Variants of a minibinder against a Bacillaceae DinB family protein

The starting design was an 86-residue minibinder that lay with its first two helices against a largely helical surface of the target, a DinB family protein from Bacillaceae.

Target sequence: MNQTKLFQETLFHEMEVAVRTIKGLLEKVEESQWEYKPANNMRTLKELAQHLVAIPRTDLAILKESSEEEVHRLNNEIEGLNGYRELSDELEAGLSLLKDYMGNLDDETFLTKKTKAFYAEEGATQIQWLTEILTHMFHHRAQLFNYLKQLGQPVNMFDLY

Starting design: SKYYDEDHNDFLKKKNKLFEIYFDFYYKENYGGLGVSEKEYKDIYNKQYFKFSIFIFRLVDIKNGTDGDEELKKYDFDKALKDFLN

Predicted structure:
């Protein structure tokens, strides 16, 4: 395995950890808690969970230069997801699609091909996209952790590894 | 604070700005005066971007996950810093 594929596999491993830990946190959510929001200008727990599990599929569509209209349609579909099983299945499916796309790129394309989000002025390389998708997941996982903590669920560092 | 749950894009912009400052220093310190190829430069950049980004989010997780346990917080911080620097 060359250095580019080794680095790509390291990123995929970190994504698998993110997915496993996100699912662990989501499994702790009680039925009465999905509508919780910390403040009026913040997402409900349900909205946060839907956004978070959709990151792999939605960010993949965006990095492939899908139109704003197509991304909006995906978001509408995500709003239909309810409960742990549907959210968990979406997260797993999105990760699989992302790994398939990135893993089928040749090394030069992975390292150098720039694609541009419909909302952005500048493109990013595929390796930059993969890195930022991973950290996008970490960002919202941290928010999910804090929502659960505010709700009094017993969470600690072991839920994040 | 009313900004407890900041927009991801705003956080990402700030993280990336901080990374550029860090990377400029890191690159000059470790590769200053060396003739690296464009490919080598991009490989160094991408690896450091990943490590830095992971480190930042490890710090977020430590802050959130070790409230009220300063010994555990210090231990986890020292480990995260070691992982980042190695």
């Amino acid at each position: 395995m060359n250095q580019t594929k080794l680095f790509q596999e390291t990123l995929f491993h970190e994504m698998e950890v993110a997915v496993r830990t996100i699912k662990g946190l989501l499994e702790k959510v009680e039925e009465s808690q999905w509508e919780y929001k910390p403040a009026n200008n913040m997402r409900t727990l349900k909205e946060l969970a839907q956004h978070l599990v959709a990151i792999p599929r939605t960010d993949l569509a965006i990095l492939k230069e899908s139109s704003e209209e197509e991304v909006h349609r995906l978001n509408n579909e995500i709003e239909g997801l309810n409960g742990y099983r549907e959210l968990s299945d979406e997260l797993e499916a999105g990760l699989s699609l992302l790994k398939d796309y990135m893993g089928n790129l040749d090394d030069e394309t992975f390292l150098t091909k720039k694609t541009k989000a419909f909302y952005a002025e500048e493109g990013a390389t595929q390796i930059q996209w993969l890195t930022e998708i991973l950290t996008h997941m970490f960002h919202h996982r941290a928010q999910l952790f804090n929502y659960l903590k505010q709700l009094g669920q017993p969470v600690n560092m072991f839920d994040l590894y | 604070s009313k900004y407890y749950d900041e927009d991801h894009n705003d956080f990402l912009k700030k993280k990336n700005k901080l990374f550029e400052i860090y990377f400029d220093f890191y690159y000059k310190e470790n590769y200053g005066g060396l003739g690296v190829s464009e490919k080598e430069y991009k490989d160094i950049y991408n690896k450091q971007y990943f490590k830095f980004s992971i480190f930042i989010f490890r710090l977020v997780d430590i802050k959130n996950g070790t409230d009220g346990d300063e010994e555990l917080k210090k231990y986890d911080f020292d480990k995260a810093l070691k992982d980042f620097l190695n």

Binder helix 2 supplied most of the interface. Its Tyr49, Phe50, Ile54 and Phe57 covered a surface that included target Phe7, Leu11, Thr131 and Phe138, while its Arg58 and Asp61 paired with target Glu14 and Arg141. From helix 1, His8 and Phe11 met target His139. All structures, and all effects of changes on binding, were computed rather than measured. Each candidate was built from, and compared with, the best design so far, termed the incumbent.

(1) The variant with aspartate in place of Ser53 was predicted to lose much of its affinity. The serine, on helix 2, had only grazed target Thr135, and the variant could not be placed reliably on the target. A carboxylate here may have been too shielded from water, with no positive partner to compensate.

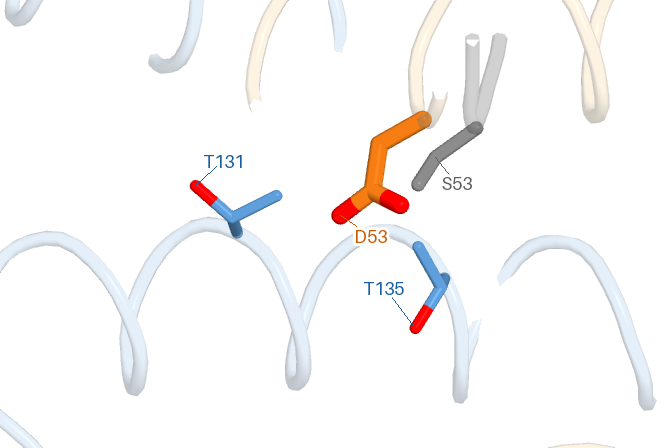
Aspartate in place of Ser53 near target Thr131 and Thr135, with the old side chain gray, the new one orange and target residues blue. Throughout, dashed lines are the polar contacts of just the one model drawn; some don't hold up in repeat predictions, and the text doesn't count them.

(2) Introducing valine in place of Gly65 gave far looser predicted binding. This helix 2 glycine had lightly touched target Phe145, Asn156 and Met157. No dependable complex emerged with valine, whose branched side chain may have lacked room or disfavored a backbone shape open to glycine.

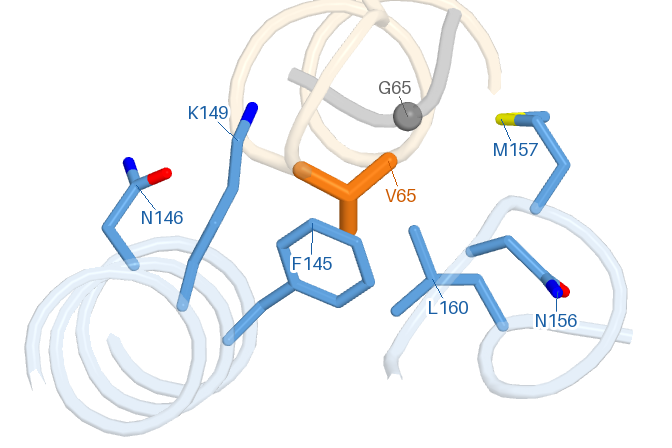
Valine in place of Gly65, overlaid on the incumbent's pose, with target Phe145, Asn156 and Met157.

(3) Versus the incumbent, the candidate with arginine in place of Tyr45, aspartate in place of Arg58 and glutamate in place of Asp67 was modelled as much the weaker binder. Originally, Tyr45 had brushed target Gln128, Arg58 had bonded to target Glu14 and Tyr161, and loop residue Asp67 had paired with target Lys149. Aspartate at 58 plausibly repelled Glu14, but the new arrangement was uncertain and the effects could not be separated.

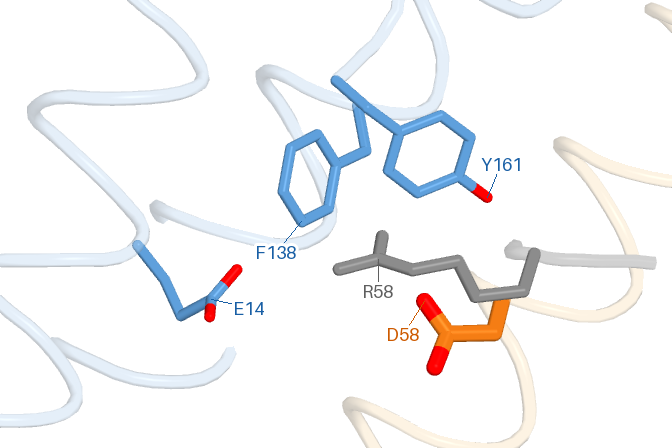
Aspartate in place of Arg58, with target Glu14, Phe138 and Tyr161.

(4) With valine in place of Asp5, tyrosine in place of Lys47 and valine in place of Asp61, the computed strength of binding shrank sharply. Asp5 had made no consistent contact, and Lys47 had only skimmed target Phe7. Asp61 had formed a salt bridge with target Arg141 and rested on Met157 and Leu160. Losing that bridge was one possible cause, although the candidate yielded no trustworthy structure to examine.

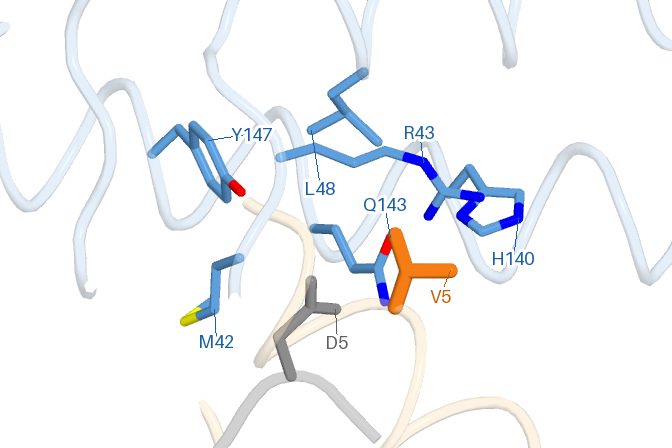
Valine in place of Asp5, overlaid on the incumbent's pose, with target Arg43, His140 and Gln143.

(5) Leucine in place of Arg58 was flagged for a large predicted loss of affinity. Arginine had formed a salt bridge with target Glu14 and had both leaned on and hydrogen-bonded to target Tyr161. The leucine variant had no well-defined placement, suggesting that hydrophobic bulk could not replace the reach and charge of arginine.

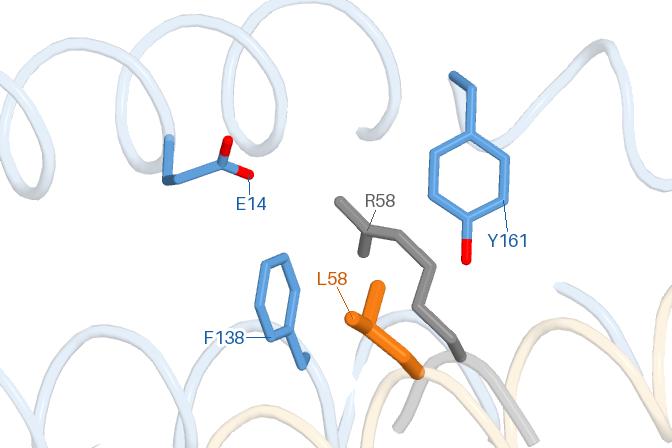
Leucine in place of Arg58, with target Glu14, Phe138 and Tyr161.

(6) The variant with lysine in place of Val60, serine in place of Asn64 and proline in place of Asp67 was expected to lose affinity heavily. Val60 had just reached target Ala142, Asn64 had lain against target Phe145 with a backbone hydrogen bond to Lys149, and Asp67 had paired with that same lysine. The new contacts could not be established. Proline could not keep the salt bridge and may have distorted the loop, though any of the changes could have contributed.

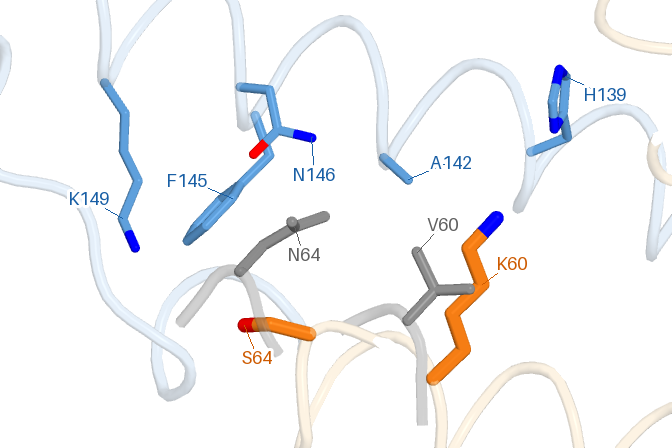
Serine in place of Asn64 and lysine in place of Val60, with target Ala142, Phe145 and Lys149.

(7) Introducing tryptophan in place of Asn64 led to much looser modelled binding. Asparagine had fitted beside target Phe145 and Lys149, whereas the variant found no convincing position. The large indole ring may have been hard to accommodate at this end of helix 2.

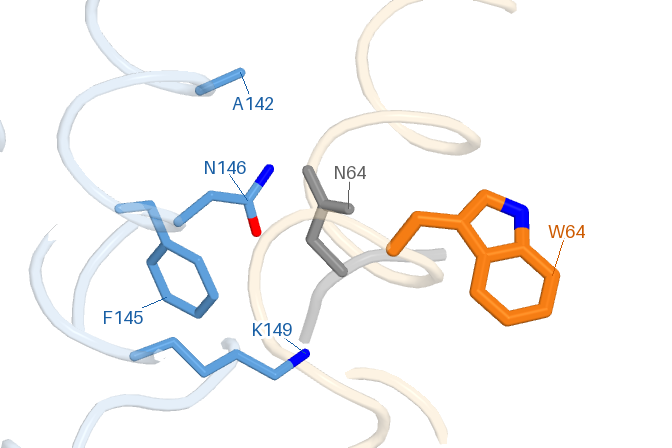
Tryptophan in place of Asn64, overlaid on the incumbent's pose, with target Ala142, Phe145, Asn146 and Lys149.

(8) Versus the incumbent, the candidate with tyrosine in place of His8 was predicted to be by far the stronger binder. Histidine, on helix 1, had touched target His136 and His139 and hydrogen-bonded to the latter. Tyrosine still lay against both, added packing on Thr135, and formed hydrogen bonds to Thr135 and the target backbone at Glu132 and His136. Binder Asp7 also gained a hydrogen bond to His139. The longer, hydroxyl-tipped side chain apparently reached polar groups that histidine could not. This candidate became the incumbent.

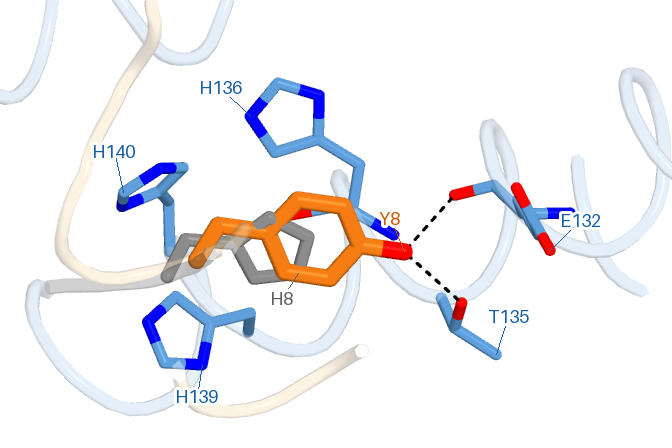
Tyrosine in place of His8, with target Glu132, Thr135, His136 and His139.

(9) With serine in place of Tyr3, tyrosine in place of Asp5 and threonine in place of Asn9, predicted binding strength fell steeply. Tyr3 had lacked a stable contact, and Asn9 had scarcely met target Tyr119. Asp5, however, was well engaged in this incumbent, forming a salt bridge with target Arg43 and hydrogen bonds with His51, His136 and His140. A bulky, neutral ring probably suited that polar cluster poorly, but the change was not isolated and no reliable complex was obtained.

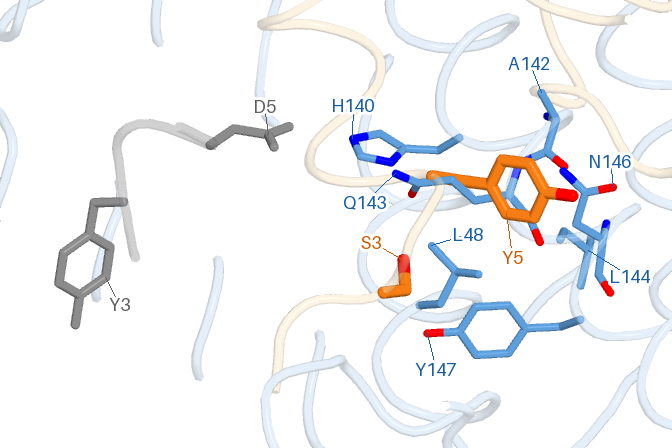
Tyrosine in place of Asp5 and serine in place of Tyr3, overlaid on the incumbent's pose, with target Leu48, His140, Gln143 and Tyr147.

(10) The combination of lysine in place of Asp7, methionine in place of Leu12 and histidine in place of Asn64 was flagged for a large computed loss of affinity. Asp7 had hydrogen-bonded to target His139 and Gln143, Leu12 had rested on target Glu132, and Asn64 had adjoined target Phe145 and Lys149. The candidate's placement was unresolved. Reversing the charge at 7 or disturbing the fit at 64 could each have been costly.

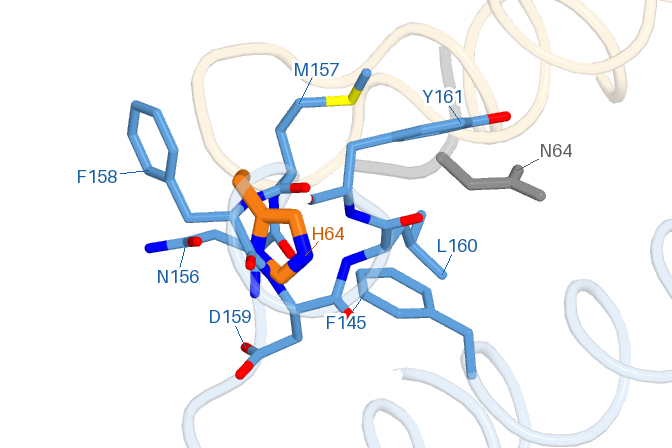
Histidine in place of Asn64, overlaid on the incumbent's pose, with target Phe145, Asn156, Met157 and Leu160.

(11) The variant with aspartate in place of Asn46 was predicted to gain affinity. Both side chains sat against target Ile127 from helix 2, so the local contacts did not explain the result. Elsewhere, binder Lys42 gained a hydrogen bond to the backbone of target Leu111, and binder Thr66 met target Met157, perhaps reflecting a small shift in seating. Asp46 was carried forward with Tyr8.

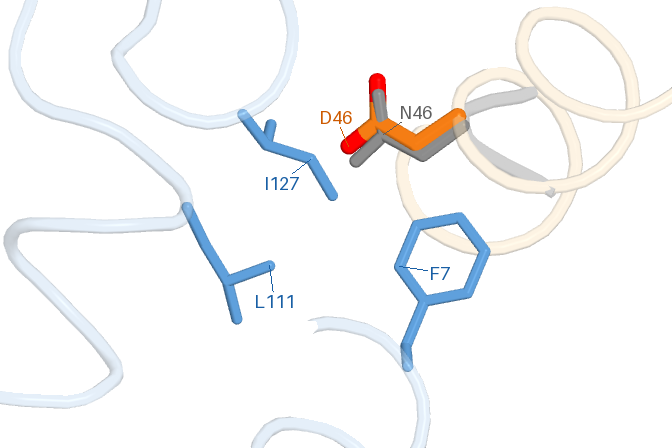
Aspartate in place of Asn46, with target Phe7, Leu111 and Ile127.

(12) Introducing valine in place of Phe57 produced far looser predicted binding. The ring had extended from helix 2 across target Thr135, Phe138 and His139, and the variant could not be positioned with confidence. In this sequence background, the remaining contacts apparently did not make up for the smaller side chain.

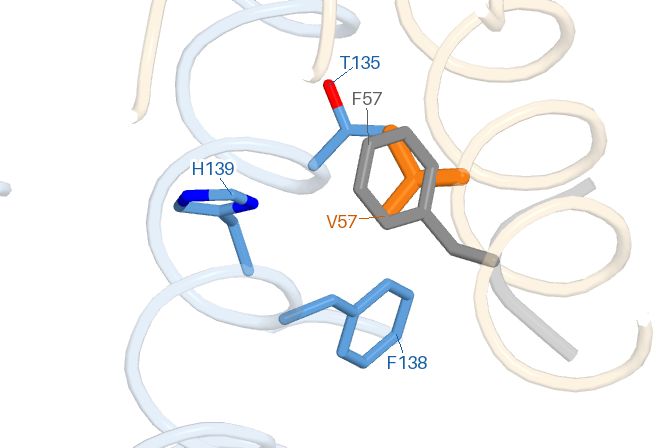
Valine in place of Phe57, overlaid on the incumbent's pose, with target Thr135, Phe138 and His139.

(13) Against the incumbent, the candidate with phenylalanine in place of Asn64 was computed to be much the weaker binder. The ring settled on target Ala142 and Asn146, whereas asparagine had engaged Phe145 and Lys149. Binder Thr66 picked up a backbone hydrogen bond to Lys149, but hydrogen bonds were lost between binder Arg58 and target Tyr161 and between the backbones of binder Gly65 and target Met157. A ring here seemed to unsettle its neighbors, consistent with the tryptophan result.

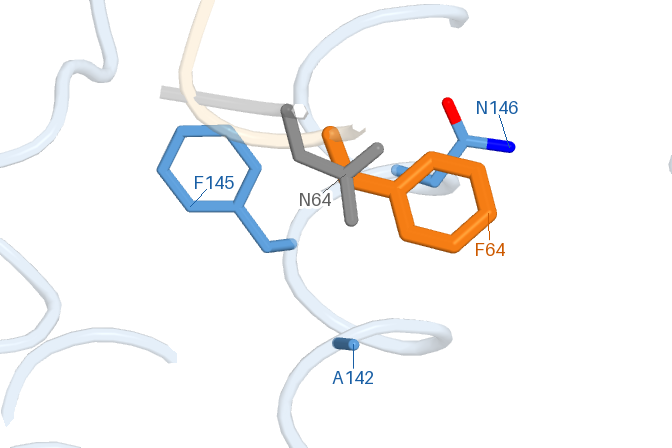
Phenylalanine in place of Asn64, with target Ala142, Phe145 and Asn146.

(14) With methionine in place of Lys47, the modelled strength of binding declined. Lysine, on helix 2, had grazed target Gln3 and Phe7, and methionine only brushed Phe7, so its hydrophobicity seemingly bought little. Farther away, binder Ile62 replaced Thr66 against target Met157, and binder Asp67 lost its salt bridge to target Lys149. How these distant shifts arose was unclear.

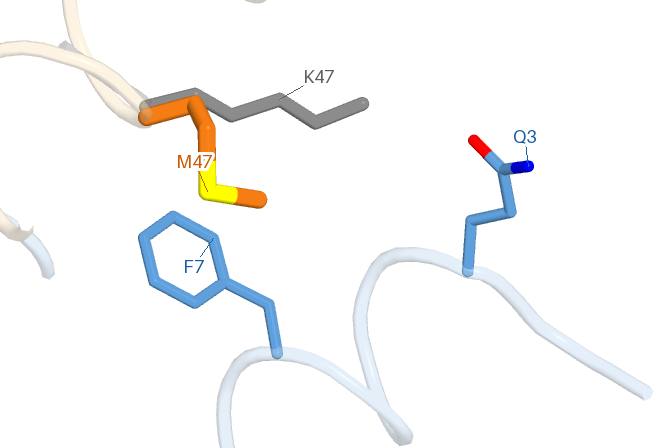
Methionine in place of Lys47, with target Gln3 and Phe7.

(15) The combination of isoleucine in place of Phe50, valine in place of Phe57 and phenylalanine in place of Asp76 was flagged for a predicted gain in affinity. Ile50 kept target Phe7 and Leu11 and exchanged Thr10 for Ile127. Val57 kept target Thr135 and Phe138 but lost His139. On helix 3, Phe76 lay against target Met157 and Phe158, where aspartate had hardly reached Met157. Binder Lys15 and Asn16 gained contacts with target Thr135 and Glu132, respectively, and binder Tyr3 replaced Tyr4 against target Tyr119. Since Val57 alone had fared badly, one or both accompanying changes presumably compensated, perhaps through hydrophobic packing. All three were retained.

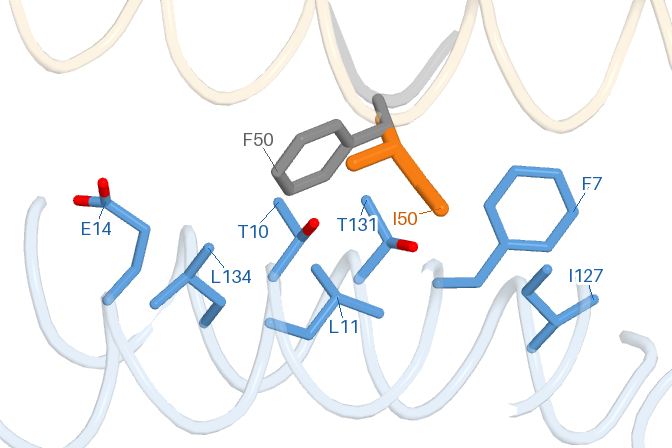
Isoleucine in place of Phe50, with target Phe7, Thr10, Leu11 and Ile127.

Candidate 15 was the best overall, with predicted binding far stronger than that of the starting design. It carried Tyr8, Asp46, Ile50, Val57 and Phe76, and its interface was modelled with confidence.

Final design: SKYYDEDYNDFLKKKNKLFEIYFDFYYKENYGGLGVSEKEYKDIYDKQYIKFSIFIVRLVDIKNGTDGDEELKKYFFDKALKDFLN

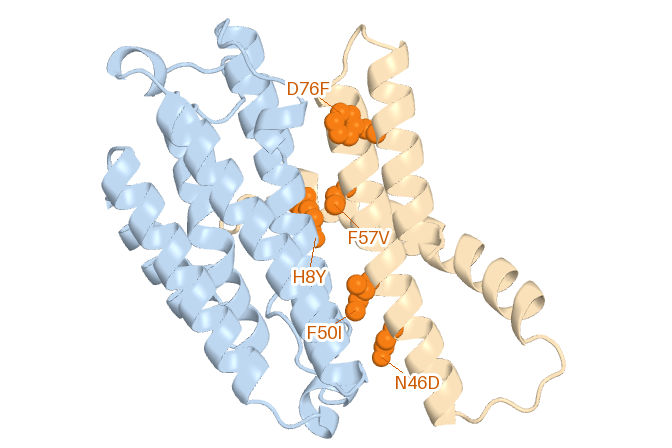
The final complex, with the target pale blue, the binder pale orange and side chains that differ from the start as orange spheres.

On binder helix 1, the predictions favored tyrosine at 8, packing and hydrogen-bonding along target Glu132 to His139. Less directly, they supported aspartates at 5 and 7, facing target Arg43 and nearby histidines. On helix 2 they favored aspartate at 46, lysine over methionine at 47, and arginine at 58 opposite target Glu14. The best model also kept Tyr49 against target Glu132, hydrophobic residues at 50, 54 and 57, and Asp61 paired with target Arg141. Isoleucine at 50, valine at 57 and phenylalanine at 76 were supported only as a set. The predictions argued against shrinking Phe57 on its own, removing the positive charge at 58, placing aspartate at 53, or crowding the end of helix 2 with an aromatic ring in place of Asn64 or valine in place of Gly65.